# Fitting a helical minibinder to a Mycena MYND-type domain-containing protein

The site on this MYND-type domain-containing protein from Mycena posed a mixed chemical problem. A binder had to span a positively charged helix, an acidic loop with adjacent glycines, a hydrophobic patch and the edge of a cysteine-rich region.

Target sequence: MSPLSAEILAHRTCATCFKPETKELKHRRCGSCQKAAYCSKECQKEHWPIHKKTCQLQRKNRESLPARGTEARDTLSDIKKWFSKHTQLLVYAAMNAMKLHDRANVRMIKTHMLVVELEPAPSGINGDFVYKFAALRETRDPNYGLTEEACAALADLPDEGGRFRLTMLVRSGTAVYLAPISVDLGPSLQNVRRFGPPDSDWNGFLERAINKTLEAKDETKIVRLQQLY

The starting design was a 76-residue minibinder with two helices.

Starting sequence: SSFKPMSEEEKREHLEFFLEEASKELGFLEETIGKLIEIARSEKLDKERASHLLIKAERIIDLIIYYIESAEEVLE

All structures and binding outcomes here were computed, not measured. Each mutant was made from, and compared with, the best design so far, called the working design.

## E25W + E73V

Binder Glu25, in the first helix, lay against target Gly161 and hydrogen-bonded to the Gly162 backbone. Binder Glu73, in the second, formed a salt bridge with target Arg103. The mutant scored far below the working design and could not be placed reliably. Tryptophan may have suited the loop backbone poorly, though neither mutation was tested alone.

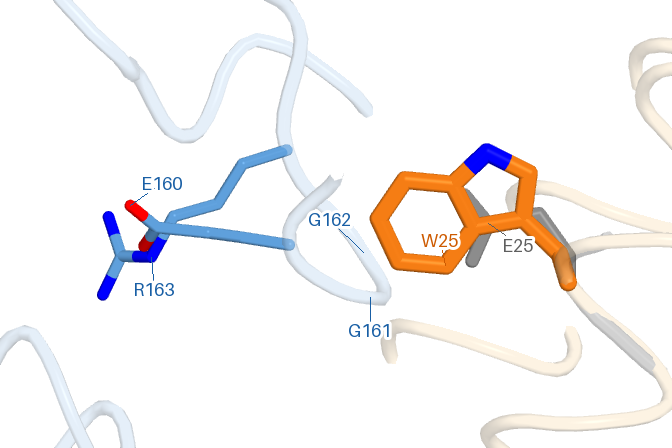
E25W overlaid on the earlier pose, with the old side chain gray, the new one orange and target Glu160 to Arg163 blue. Dashes in these pictures mark polar contacts in a single prediction; some don't hold up in repeat predictions, and the text doesn't count them.

## K24V

Lys24, in the binder's first helix, paired with target Asp159 while sitting near the like-charged target Lys110. Valine was predicted to be very harmful, leaving no dependable binding geometry. The salt bridge may have outweighed the repulsion, or branched valine may have weakened the helix.

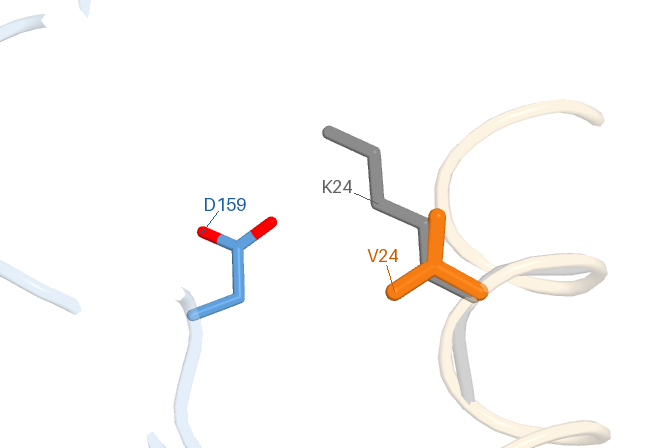
K24V overlaid on the earlier pose beside target Asp159.

## F18L + Y66F

Binder Phe18 rested on target Arg103 and Val106, and binder Tyr66 on target Arg103, Phe164 and Leu189. Together the mutations were predicted to be harmless, without gain, and were not kept. Leucine only grazed Val106, while the new phenylalanine met Arg103, Val106 and Leu189, perhaps compensating.

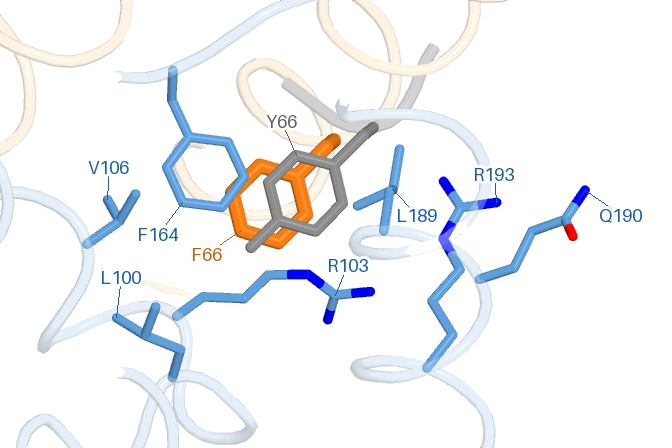
Y66F among target Arg103, Val106, Phe164 and Leu189.

## E25Y + E48K

This pair replaced binder Glu25 at the glycine loop and binder Glu48, the salt-bridge partner of target Lys19. It scored far below the working design, with no credible complex. This second aromatic replacement hinted that Glu25's hydrogen bond mattered, although the charge reversal could also have contributed.

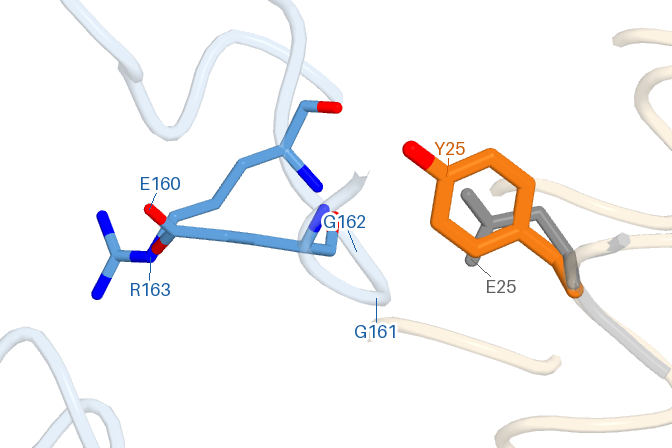
E25Y overlaid on the earlier pose near target Gly161 and Gly162.

## S1N + F17W

The binder's terminal Ser1 brushed target Asp102, and its Phe17 sat against Val106, Arg107 and Lys110 on the target's basic helix. The combination was predicted to be strongly harmful. No reliable placement emerged, possibly because tryptophan was too bulky for that surface.

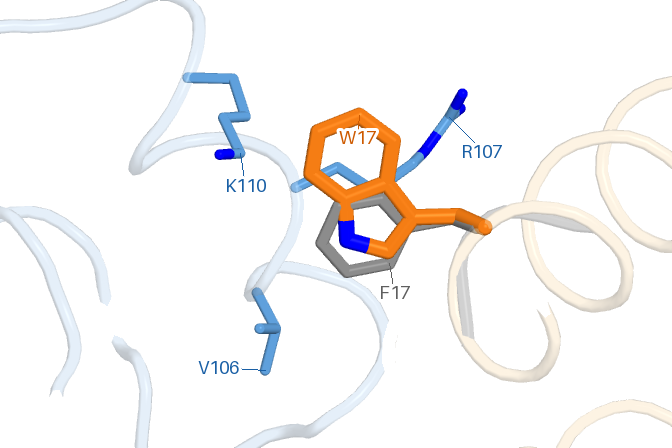
F17W overlaid on the earlier pose against target Val106, Arg107 and Lys110.

## F18A + L63Y

Binder Phe18 touched target Arg103 and Val106, while Leu63 in the binder's second helix touched target Gly162 and Phe164. The mutant scored about level with the working design, which was retained. Alanine made no lasting contact, but tyrosine reached further and hydrogen-bonded to the backbone of target Leu185 and Gly186. A gain may have offset a loss.

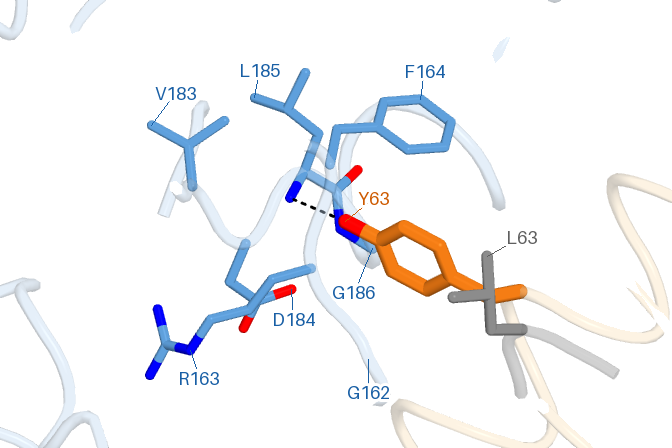
L63Y beside target Gly162, Phe164, Leu185 and Gly186.

## I65K

Ile65, in the binder's second helix, had no persistent target contact. Lysine was predicted to be harmless but no better, and was not adopted. It found no partner either, which probably explained the indifference.

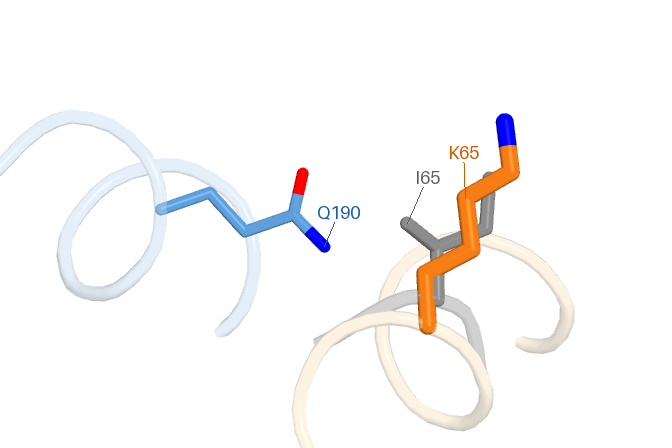
I65K with target Gln190.

## H52W + L63A

On the binder's second helix, His52 lay against target Cys17 and Lys19, and Leu63 against target Gly162 and Phe164. This mutant scored far above the working design and replaced it. Tryptophan covered target Thr16, Cys17 and Glu46, while binder Ala63, Tyr66 and Tyr67 all met target Leu185. The larger ring may have buried more surface, and alanine may have let the helix settle differently, but their contributions were not separated.

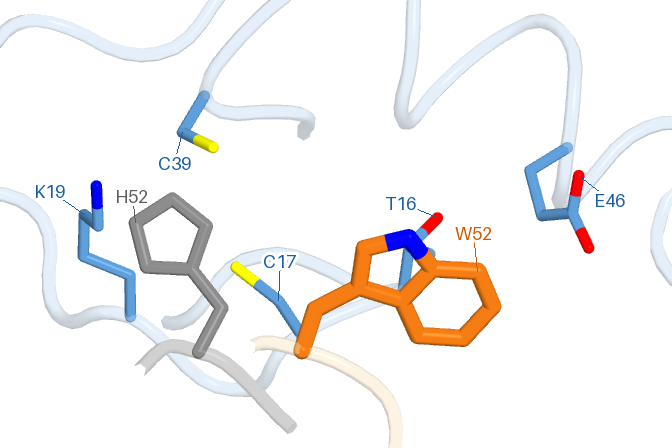
H52W near target Thr16, Cys17, Lys19 and Glu46.

## D62Q

Binder Asp62, midway along the second helix, lacked a steady partner on the target. Glutamine was predicted to be helpful and was carried forward. It only skimmed target Gly186 and Gln190, so contacts explained little. Removing a charge at the interface edge may have made burial less costly.

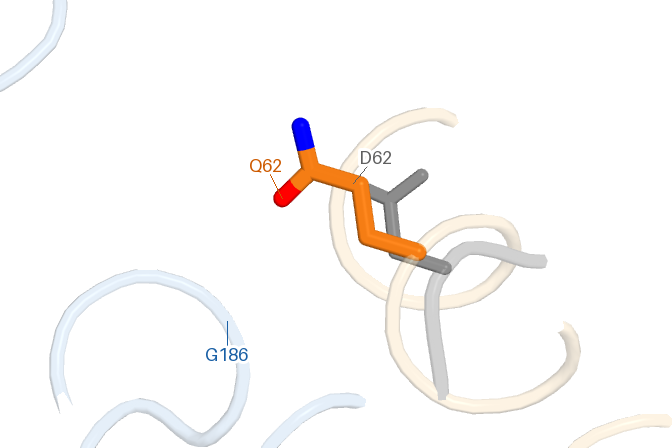
D62Q beside target Gly186.

## W52Y + S70G

Binder Trp52 covered target Thr16, Cys17 and Glu46, and binder Ser70 hydrogen-bonded to target Arg103. The pair scored below the working design. Tyrosine retained only Cys17, and glycine scarcely reached Arg103. Either loss, or glycine's flexibility within a helix, could have been responsible.

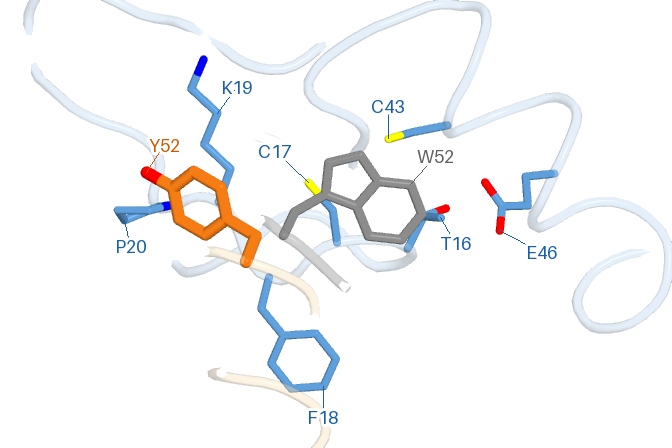
W52Y near target Thr16, Cys17 and Glu46.

## S70T

Binder Ser70, which both touched and hydrogen-bonded to target Arg103, was next changed alone. Threonine was predicted to be very harmful. It still touched Arg103 but lost the hydrogen bond, and binder Phe18 lost contact with that arginine. The added methyl group probably disturbed a close fit.

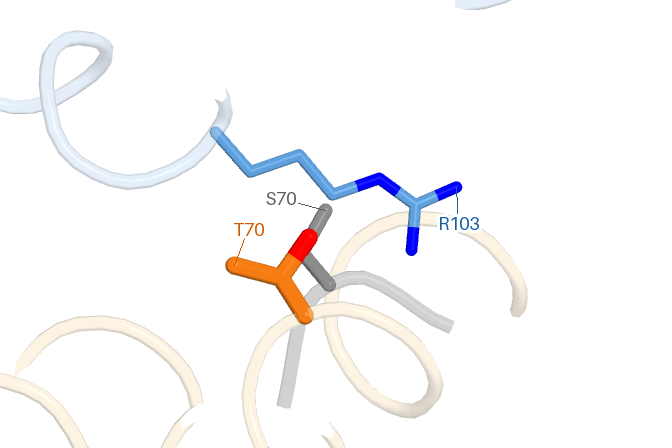
S70T beside target Arg103.

## K35S

Lys35, in the binder's first helix, formed a salt bridge with target Glu46. With serine there, the mutant scored below the working design. The short, neutral side chain made no sustained contact, so the missing charge pair was the likely cause.

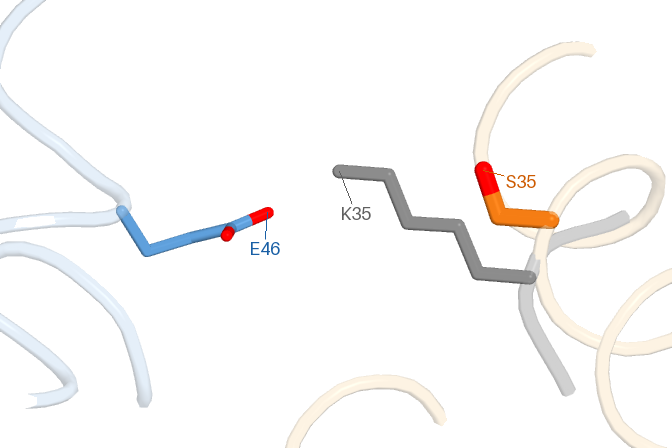
K35S with target Glu46.

## F18G + E73P

Binder Phe18 lay on target Arg103 and Val106, and binder Glu73 now paired with target Arg193. These mutations were predicted to be severely harmful. Glycine lost the packing, proline hardly met target Arg103 and Ala104, and binder His14 and Ser70 each lost a hydrogen bond. Both replacements tend to destabilize helices, which may have spread the damage.

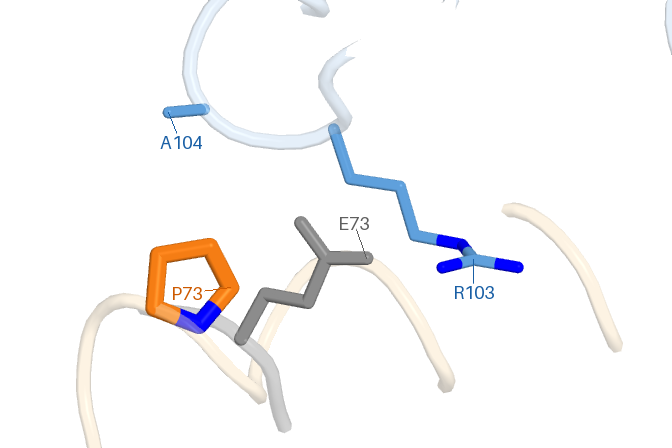
E73P near target Arg103 and Ala104, with the old binder overlaid on the new pose.

## F17E + F18L

The binder's adjacent Phe17 and Phe18 together covered target Arg103, Val106, Arg107 and Lys110. Replacing both gave a mutant that scored far below the working design. Glutamate formed a salt bridge with Arg107, but leucine had no stable contact. Charge pairing apparently could not replace aromatic packing on valine and the hydrocarbon stems of the basic residues.

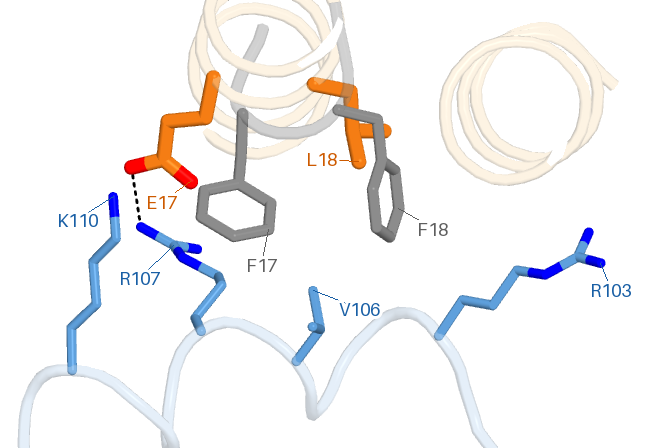
F17E + F18L facing target Arg103, Val106, Arg107 and Lys110.

## H14E + I60L

Binder His14 touched target Ala104 and Arg107, hydrogen-bonding to both, while binder Ile60 rested on target Gly161. The pair was predicted to be highly harmful. Leucine preserved the Gly161 contact, whereas glutamate gave up Ala104 and paired with Arg107 as binder Glu13 lost that salt bridge. This suggested, without proving, that losing histidine cost more.

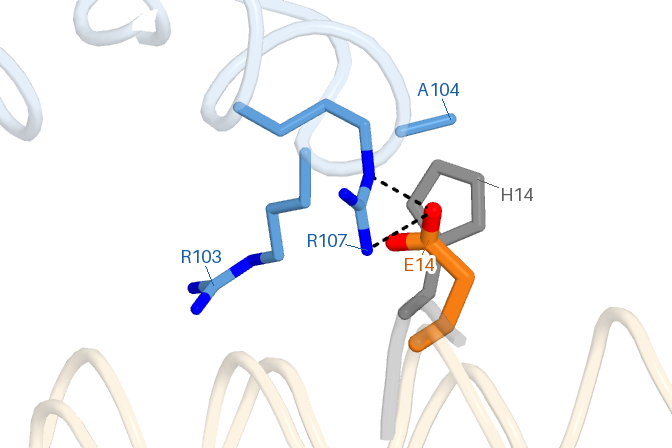
H14E near target Arg103, Ala104 and Arg107.

## A63E

Binder Ala63 sat against target Leu185. The glutamate mutant scored far below the working design and yielded no trustworthy arrangement. Since leucine and tyrosine had fitted here earlier, burying a charge was a likelier problem than size alone.

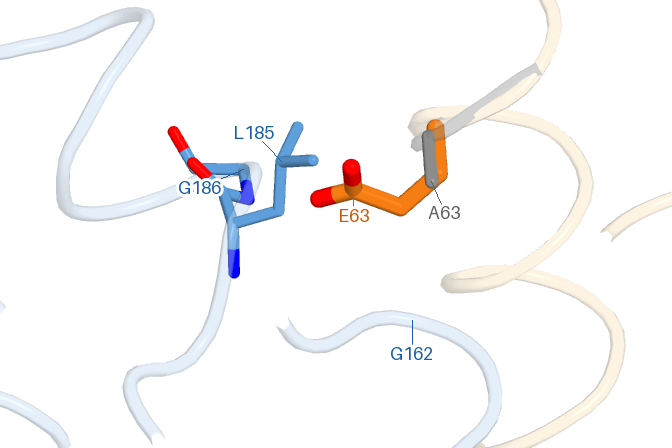
A63E overlaid on the earlier pose near target Gly162, Leu185 and Gly186.

## F18I + I60M

Binder Phe18 contacted target Arg103 and Val106, and binder Ile60 contacted target Gly161. Changing both was predicted to be very harmful. The new isoleucine kept only Val106, methionine stayed on Gly161, and binder Ser70 lost its hydrogen bond. Disruption around target Arg103 was plausible, though a poorer fit by methionine could not be excluded.

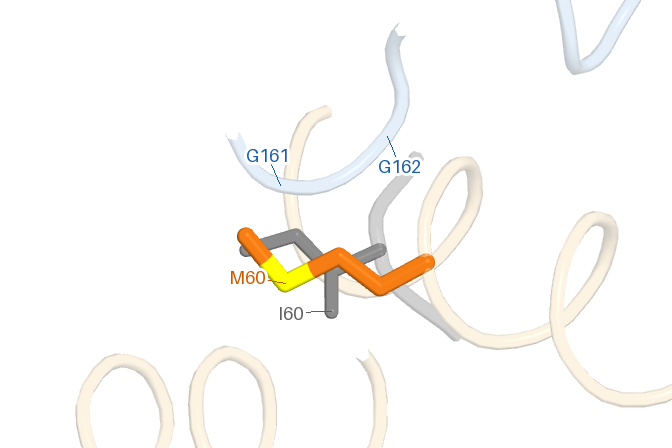
I60M beside target Gly161 and Gly162.

## F28I + E73L

Phe28, in the binder's first helix, lay along target Asp159, Glu160 and Gly161, while binder Glu73 paired with target Arg193. The mutant scored above the working design and was kept. Isoleucine held the same loop contacts and leucine settled on target Arg103. Binder Ser2 and Phe3 also engaged target Asp102 to Ala104, although binder Lys24 lost its salt bridge. Added nonpolar cover around Arg103 may have helped, but neither mutation was isolated.

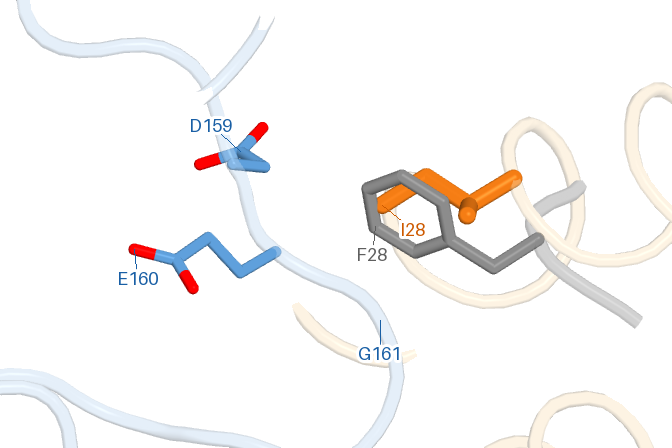
F28I against target Asp159, Glu160 and Gly161.

## The final design and what the predictions favored

The best design carried F28I + H52W + D62Q + L63A + E73L and scored far above the start, with a confidently predicted interface.

Final sequence: SSFKPMSEEEKREHLEFFLEEASKELGILEETIGKLIEIARSEKLDKERASWLLIKAERIIQAIIYYIESAELVLE

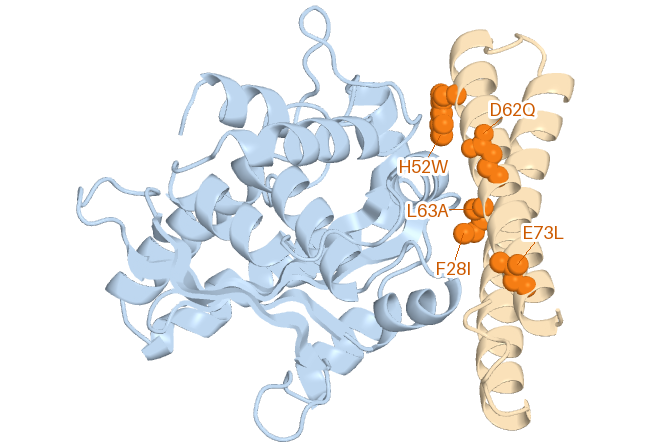
The final complex, with the target pale blue, the binder pale orange and side chains that differ from the start as orange spheres.

At the target's basic helix, the predictions favored packing combined with well-placed hydrogen bonds: histidine at binder position 14, phenylalanine at 17, an aromatic ring at 66, serine at 70 and, tentatively, leucine at 73. Binder Phe18 was replaceable in two early pairs, but every later pair that changed it fared much worse.

Along the target's acidic glycine loop, the favored binder presented Glu25 to the backbone, with nonpolar Ile28 and Ile60 alongside. Elsewhere it carried a broad tryptophan at 52 against the cysteine-rich region, neutral glutamine at 62 and small alanine at 63 against target Leu185. Single mutations supported keeping binder Lys24 and Lys35, although their salt bridges were absent from the final model.

The predictions most directly disfavored a negative charge at binder position 63 and threonine at 70. Paired mutations also cautioned against aromatics at 25, glutamate at 14 or 17, tryptophan at 17, and glycine or proline within the contacting helices.